# Designing a minibinder for an MmcQ/YjbR family protein

The target is a putative DNA-binding protein of the MmcQ/YjbR family, from Actinomycetota.

Target sequence: MGSSEWGRIRFVDRSVHEVLADETYPTPFGVGHAGGMIEELEELALSFPEAWPDEPWGDRVVKVGKKIFVFLGDTDRPVVTVKLPESRDHALSFPEAFPTRYGLGKHGWVTIFVDVVPEEERDVLFDFVEESYRAVATKTLVKRLDAQT

Starting binder sequence: EEEEEDADERLEIMGLSLLLAERQLKKMLKRGPGNSEEAEKVMKEAEKMEKELQKKEKFIEKKMAKQ

Structure prediction before any mutation:
């Protein structure tokens, strides 16, 4: 049993630190391997009735009315934060997911690291964004969403 | 009554405001050293507010347990 197969695993297992020693590294948002997922989630969020982006600093939040229903991205890592009154435990089953800070976890908010969600489970994140919208938006807007689909 | 629901919603709004402040703080620090003094002030204010929130929650829990 040769060590050559483990050598390929070590090559794939190279850390970001080894790559970043080259003085050039991608930002965690919009250009990383999981950055495309954040853009797809934002596109979905913006498709909901009366959803709009609030961008005072290039921030990636989407609102309905005056209320935020999703936080997208972070400076360090591709992160999504959503309100999940029904799917909270499902979201918390993902590695590193946690009840959102500042007491928000008690209100159903969960912070999820997109890069540790397996690609075959990616569609769940779209469901979470929609659940968050349905939890935050008025019932009239939720009915409009139902009519679109 | 609706007063308890309004208080709960107010706590949620405080938490959302803190999360927004943290995200803006991270962006200010990434833009460069010219914003570091403002970023430190925002960070200290956010940390103070978070501690006050936790103290309020813990105080309420202790009053409930003492009853």
């Amino acid at each position: 049993m040769g060590s050559s197969e483990w050598g390929r695993i070590r090559f794939v297992d190279r850390s970001v630190h080894e790559v970043l020693a080259d003085e050039t590294y991608p930002t965690p948002f919009g250009v990383g391997h999981a950055g495309g997922m954040i853009e797809e989630l934002e596109e979905l969020a913006l498709s909901f009735p009366e959803a709009w982006p609030d961008e005072p600093w290039g921030d990636r939040v989407v609102k309905v009315g005056k209320k935020i229903f999703v936080f997208l991205g972070d400076t360090d890592r591709p992160v999504v934060t959503v309100k999940l009154p029904e799917s909270r435990d499902h979201a918390l089953s993902f590695p590193e997911a946690f009840p959102t800070r500042y007491g928000l976890g008690k209100h159903g908010w969960v912070t999820i690291f997109v890069d540790v969600v397996p690609e075959e489970e990616r569609d769940v994140l779209f469901d979470f964004v929609e659940e968050s919208y349905r939890a935050v938006a008025t019932k009239t807007l939720v009915k409009r969403l139902d009519a679109q689909t | 009554e609706e007063e308890e629901e309004d208080a709960d919603e107010r706590l949620e709004i405080m938490g959302l405001s803190l999360l927004l402040a943290e995200r803006q703080l991270k962006k200010m620090l990434k833009r460069g050293p010219g914003n570091s003094e403002e970023a430190e002030k925002v960070m200290k204010e956010a940390e103070k507010m978070e501690k006050e929130l936790q103290k309020k929650e813990k105080f309420i829990e202790k009053k409930m347990a003492k009853q």

The structures and binding effects described here, however plausible, are computed rather than measured.

## The first helix and the far end of the second

Trial 1 makes Asp8→Glu and Arg23→Gly in the binder. Asp8 grazes target His107, while Arg23 forms a salt bridge with target Asp59, rests on Phe71 and hydrogen-bonds to the Leu72 and Gly73 backbone. Is the effect on affinity positive, negative or null?

Prediction: About null. Gly23 hardly reaches target Asp59, the binder shifts, and its Lys26 loses a salt bridge to target Asp74. The contacts do not explain why this costs so little.

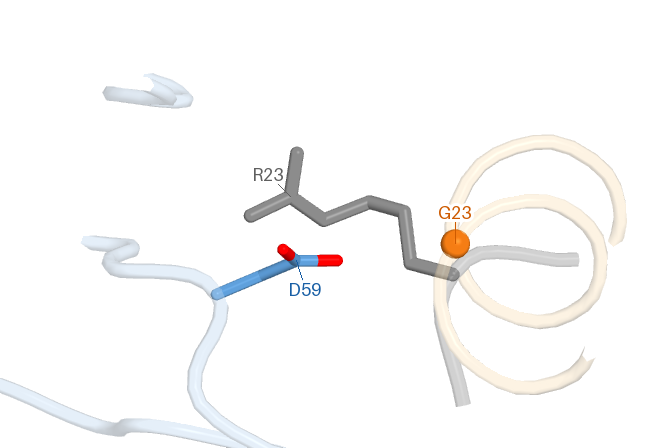
Arg23→Gly near target Asp59, with the old side chain gray, the new one orange and the target's residues blue. Here and below, any dashes link polar atoms that lie close in one sampled model; the text counts only contacts that most of the models share.

Trial 2 pairs Arg23→Gln with Leu16→Met. Binder Leu16 nestles against target Phe71, Leu104 and Trp109. Does the pair leave binding intact?

Prediction: Yes, essentially untouched. Met16 keeps the same hydrophobic partners, suggesting some freedom of shape here. Gln23 only brushes the target, and the binder again shifts and loses its Lys26 salt bridge.

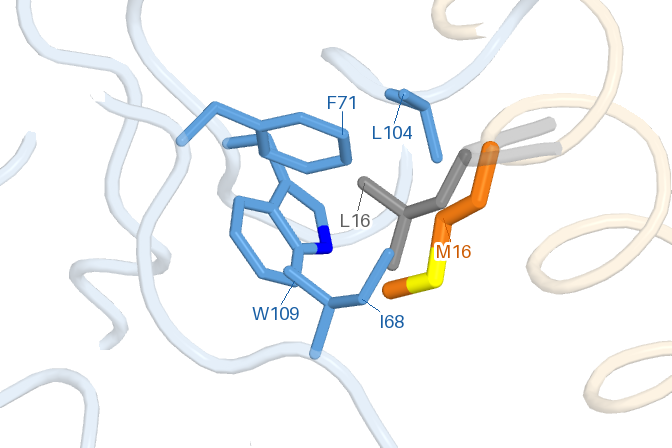
Leu16→Met among target Ile68, Phe71, Leu104 and Trp109.

Trial 3 makes Glu61→Asp in the binder's second helix, where Glu61 just reaches target Lys106. How does this substitution alter the interaction?

Prediction: It is largely unaltered. Asp61 keeps both the charge and the marginal contact, although binder Lys27 loses its bonds to target Gly58 and Asp59.

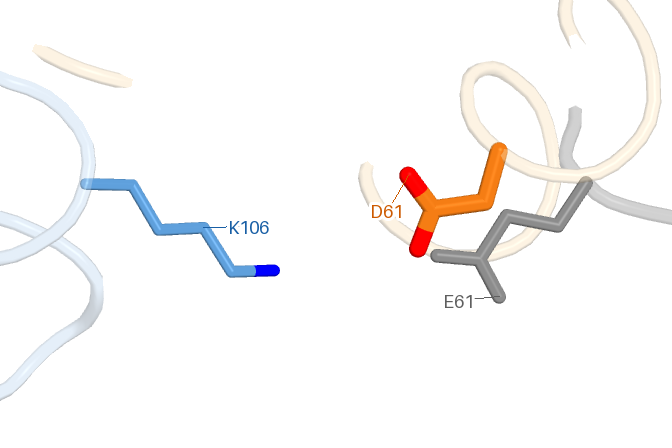
Glu61→Asp beside target Lys106.

Trial 4 makes Arg23→Tyr alone, replacing a partner of target Asp59 and Phe71. What is the expected effect on binding?

Prediction: Little or none. In a shifted pose, Tyr23 leans on target Phe71 without arginine's polar bonds, which therefore appear dispensable.

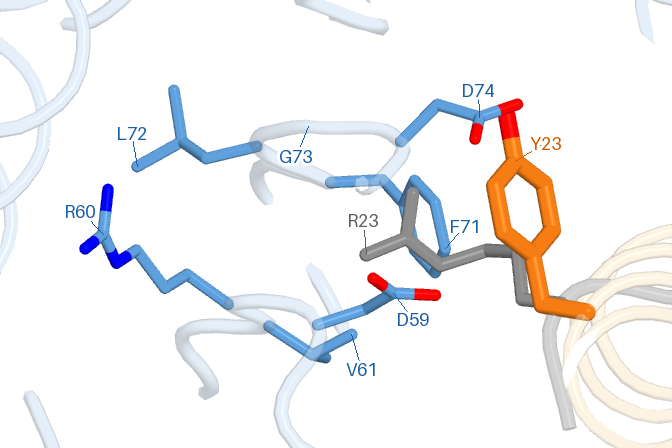
Arg23→Tyr with target Asp59, Phe71, Leu72 and Gly73.

Trial 5 makes Glu12→Leu. Binder Glu12 forms a salt bridge with target Lys83, hydrogen-bonds to Trp109 and lies against His107. What does the substitution do to binding?

Prediction: It impairs binding severely, and no reliable bound arrangement emerges. Leucine can neither balance a positive charge nor accept a side-chain hydrogen bond, which probably explains the loss.

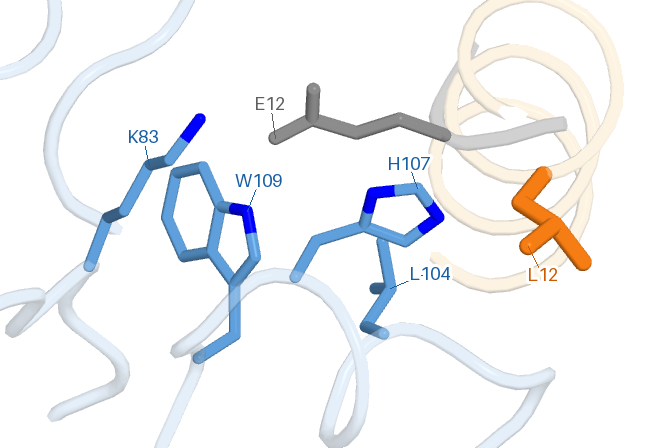
Glu12→Leu, overlaid on the earlier pose, with target Lys83, His107 and Trp109.

Trial 6, still built on the starting design, makes Lys27→Arg. Binder Lys27 pairs with target Asp59, touches Thr75 and hydrogen-bonds to the Gly58 backbone. Is the effect on affinity positive, negative or null?

Prediction: Positive, and this becomes the best design so far. Arg27 keeps the salt bridge, lies against target Gly58 and hydrogen-bonds to the Trp57 backbone. Its longer, forked side chain may bridge this loop's acid and backbone more comfortably.

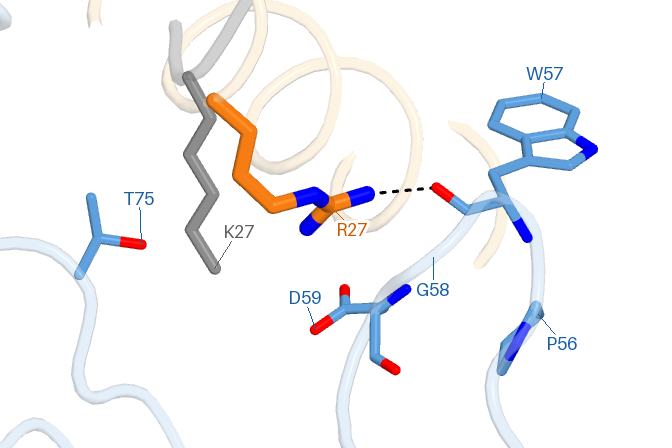
Lys27→Arg beside target Trp57, Gly58, Asp59 and Thr75.

## Around target Tyr102 and His107, and the binder's flanks

Trial 7 combines Gly15→Leu, Lys26→Phe and Leu29→Trp. Binder Gly15 skims target Tyr102 and Leu104. In the model used for this comparison, binder Lys26 and Leu29 touch target Leu20, outside the usual site. Is binding left intact?

Prediction: No, it is greatly impaired, with no dependable placement for the binder. All three residues grow, so crowding is plausible, but none can be blamed individually.

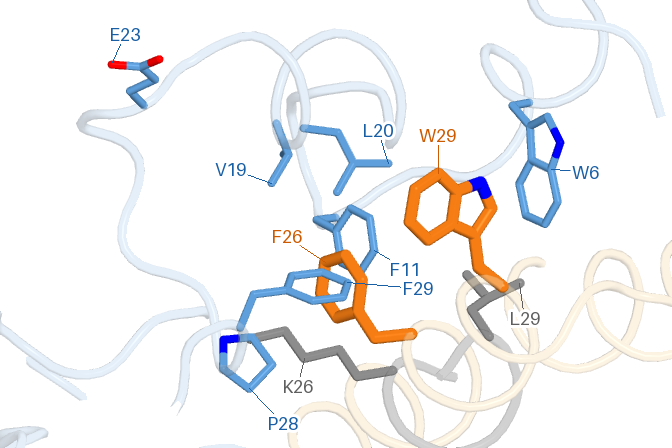
Lys26→Phe and Leu29→Trp with target Phe11, Val19, Leu20 and Phe29.

Trial 8 makes Leu11→Tyr, Ala46→Thr and Glu57→Phe. Binder Leu11 grazes target His107, Ala46 is modelled against target Phe11, and Glu57 brushes target Gly103 and Lys106. How does the interaction change?

Prediction: It is diminished. The pose moves, Phe57 settles on target Gly103, Tyr11 stays peripheral and Thr46 has no consistent partner. Removing an acid near target Lys106 may contribute.

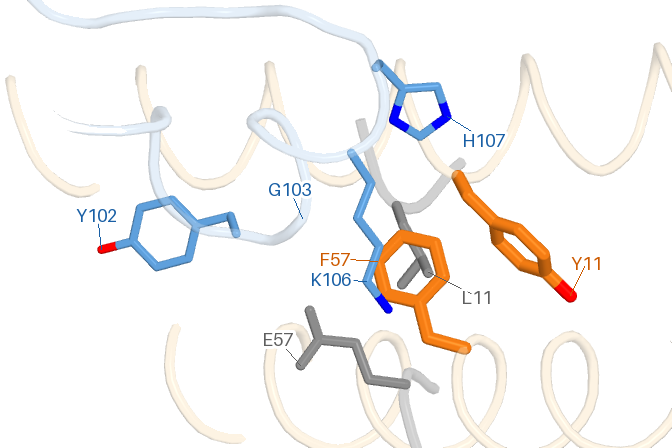
Glu57→Phe and Leu11→Tyr with target Tyr102, Gly103, Lys106 and His107.

Trial 9 makes Asp8→Asn, Glu22→Leu and Lys44→Arg. Binder Glu22 hydrogen-bonds to target Tyr102 and here also touches target Phe11. Asp8 skims target His107, and Lys44 has no regular contact. What effect on binding should we expect?

Prediction: A large loss, with no trustworthy pose. Leu22 cannot make glutamate's hydrogen bond, a possible cause that this trial does not isolate.

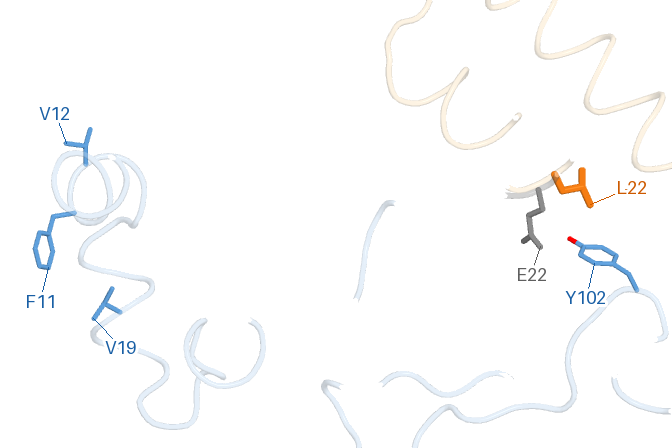
Glu22→Leu with target Phe11, Val12, Val19 and Tyr102.

Trial 10 pairs Glu12→Ile with Leu18→Ile. Binder Glu12 engages target Lys83, His107 and Trp109, while Leu18 is modelled against target Tyr102 and Phe11. What happens to binding?

Prediction: It is badly impaired, and the binder cannot be placed with confidence. Losing Glu12's polar bonds could suffice, as trial 5 suggests.

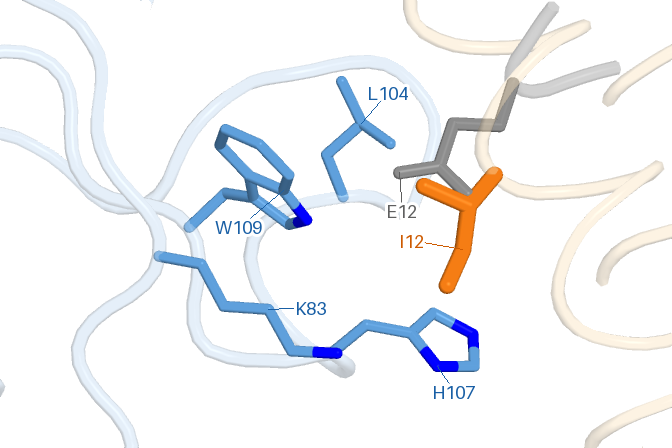
Glu12→Ile among target Lys83, Leu104, His107 and Trp109.

Trial 11 combines Asp8→Glu, Ala21→Leu and Lys62→Arg. Binder Asp8 and Ala21 lightly touch target His107 and Trp57, respectively, and Lys62 has no lasting contact. Is the effect on affinity positive, negative or null?

Prediction: Positive, so all three join Arg27 in the best design so far. The pose shifts, but Glu8 still only grazes target His107, and neither Leu21 nor Arg62 holds a target contact. The contacts leave this gain unexplained.

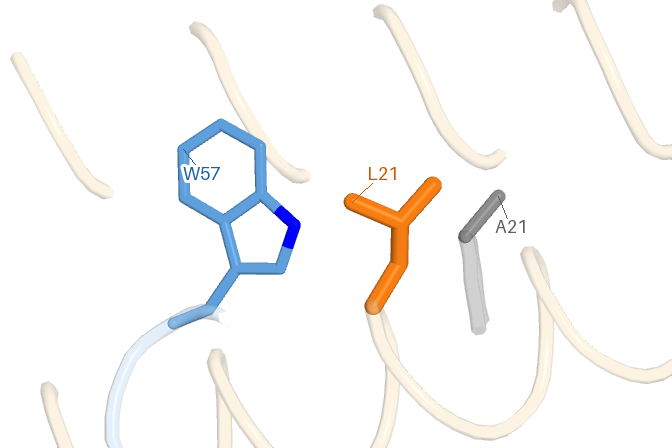
Ala21→Leu near target Trp57.

Trial 12 makes Glu12→Leu and Leu18→Val. Binder Glu12 still bonds to target Lys83 and Trp109, and Leu18 rests on target Tyr102. Does binding stay intact?

Prediction: No, it falls sharply, without a convincing bound pose. This again points to a need for glutamate's polar bonds, leaving valine's own effect unknown.

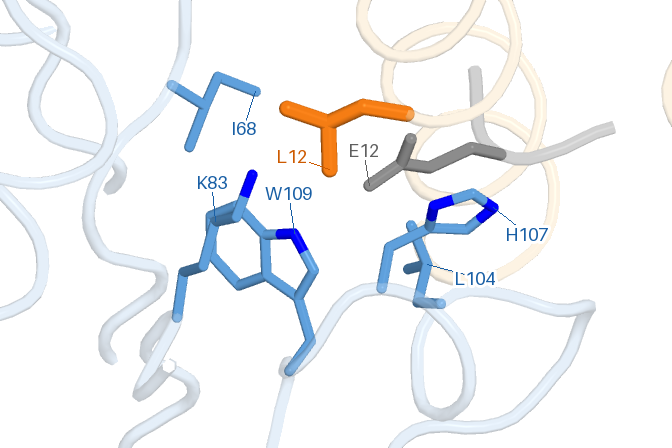
Glu12→Leu with target Ile68, Lys83, His107 and Trp109.

Trial 13 makes Glu57→Met, at a binder residue that skims target Gly103 and Lys106. How is the interaction altered?

Prediction: It is weakened. Met57 finds no steady partner, and as the binder shifts, its Glu61 loses a salt bridge to target Lys106 while its Lys30 gains one to target Asp76. As in trial 8, negative charge near target Lys106 seems useful.

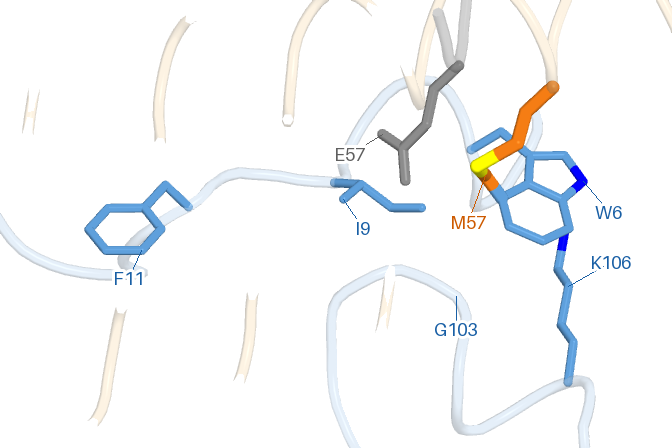
Glu57→Met with target Phe11, Gly103 and Lys106.

## Along target Trp57 and Phe71

Trial 14 makes Arg23→Lys, Gln24→Phe and Met43→His. Binder Arg23 engages target Asp59, Phe71 and the nearby backbone, Gln24 lies on target Trp57, and Met43 has no stable contact. What is the expected effect?

Prediction: Diminished binding. Lys23 merely touches target Asp59, Phe24 stays on target Trp57, and His43 remains unengaged. In the shifted pose, binder Leu20, Lys26 and Lys30 lose interactions with target Ile68, Asp74 and Thr75, respectively, though Lys30 gains a salt bridge to target Asp76. Since position 23 tolerates other substitutions, the wider rearrangement may matter more than losing arginine.

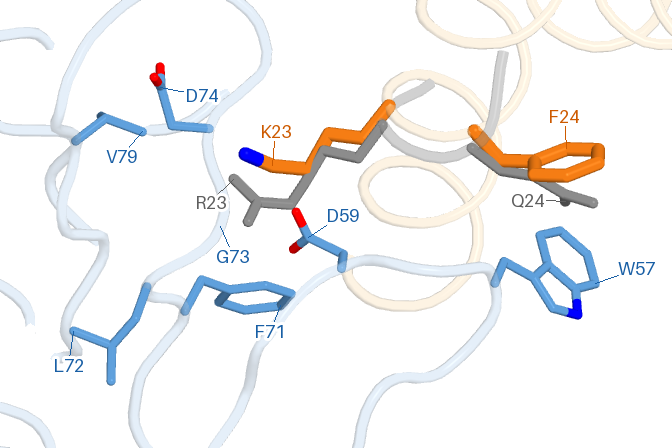
Arg23→Lys and Gln24→Phe with target Trp57, Asp59, Phe71 and Asp74.

Trial 15 pairs Glu1→Ser with Leu16→Ile. Binder Glu1 has no persistent contact, while Leu16 sits against target Phe71, Leu104 and Trp109. What does the pair do to binding?

Prediction: It enhances binding, and both substitutions are carried forward. Ile16 keeps the same partners and Ser1 remains free. Isoleucine's branching may suit this hydrophobic patch better, but the two effects cannot be separated.

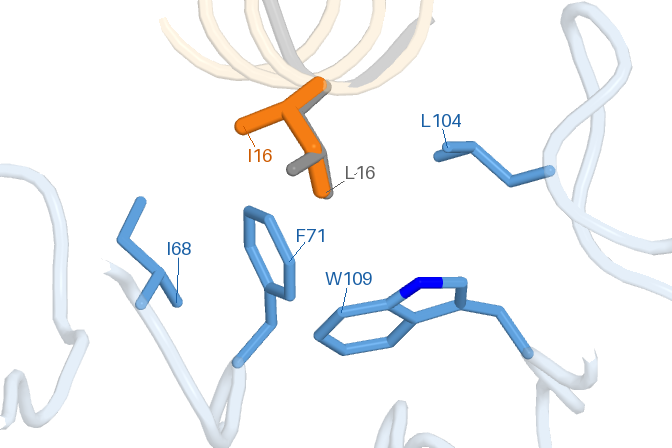
Leu16→Ile among target Ile68, Phe71, Leu104 and Trp109.

## The first helix near target Lys67

Trial 16 makes Glu8→Gln, Glu9→Asp and Leu11→Phe. Binder Glu8 now hydrogen-bonds to target His107, which Leu11 grazes, and Glu9 forms a salt bridge with target Lys67. Is the effect on affinity positive, negative or null?

Prediction: Strongly negative. Gln8 keeps a hydrogen bond, Asp9 keeps the salt bridge, and Phe11 presses on target Gly103, Leu104 and His107. However, binder Glu12, Ile16 and Leu19 lose their packing against target His107, Phe71 and Leu104, respectively, although the first two find other partners. The new contacts may come at the expense of the central fit.

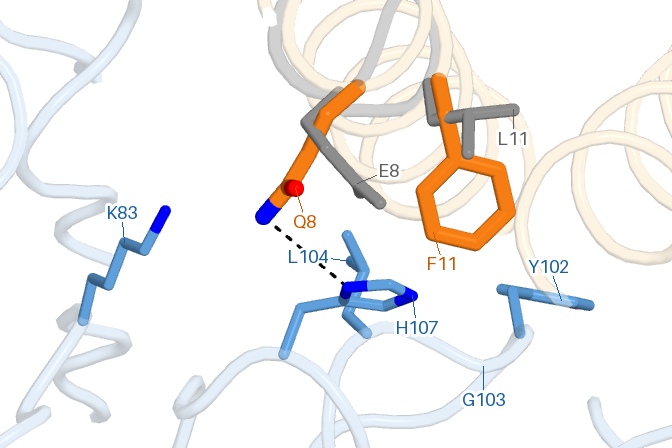
Leu11→Phe and Glu8→Gln with target Gly103, Leu104 and His107.

Trial 17 makes Glu9→Phe, removing the binder acid paired with target Lys67. Does this leave binding intact?

Prediction: Yes, essentially unchanged, and the substitution is not kept. Phe9 lies against target Lys67, so nonpolar contact may offset the lost salt bridge.

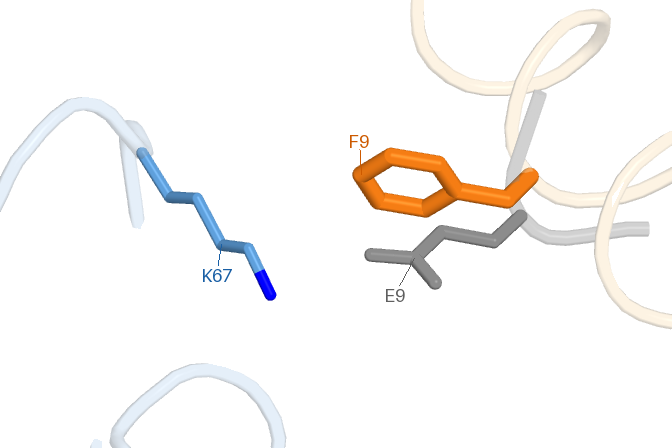
Glu9→Phe beside target Lys67.

## The whole interface

The best design overall comes from trial 15 and is predicted to bind far better than the start. It carries Glu1→Ser, Asp8→Glu, Leu16→Ile, Ala21→Leu, Lys27→Arg and Lys62→Arg.

Final binder sequence: SEEEEDAEERLEIMGISLLLLERQLKRMLKRGPGNSEEAEKVMKEAEKMEKELQKKEKFIERKMAKQ

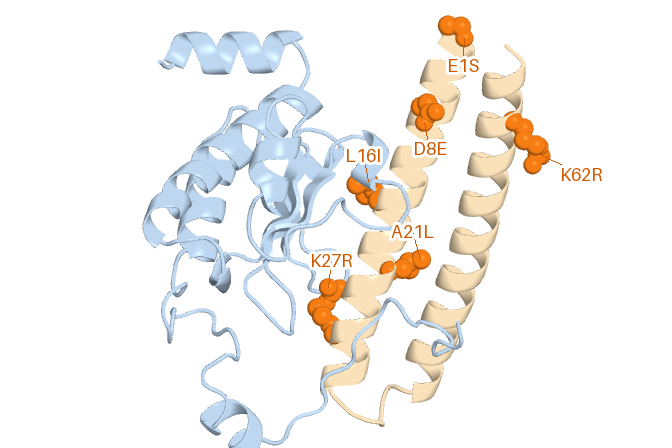
The final complex, with the target pale blue, the binder pale orange and side chains that differ from the start as orange spheres.

The predictions favor a first helix with a hydrophobic center: binder Ile16, Leu19 and Leu20 around target Phe71, and Leu18 against target Tyr102, joined there by Glu50 and Leu53 of the binder's second helix. Around that center they favor matched polar groups, most clearly Glu12 facing target Lys83 and Trp109. They also prefer arginine at binder position 27 for the target's Trp57 to Asp59 loop, glutamate at 57 near target Lys106 and, less certainly, glutamate at 22 for target Tyr102.

Binder positions 9 and 23 can each give up a salt bridge at little predicted cost. The predictions disfavor hydrophobic replacements for Glu12 or Glu57 and, on the weaker evidence of combined substitutions, extra bulk at binder positions 11, 15, 24, 26 and 29.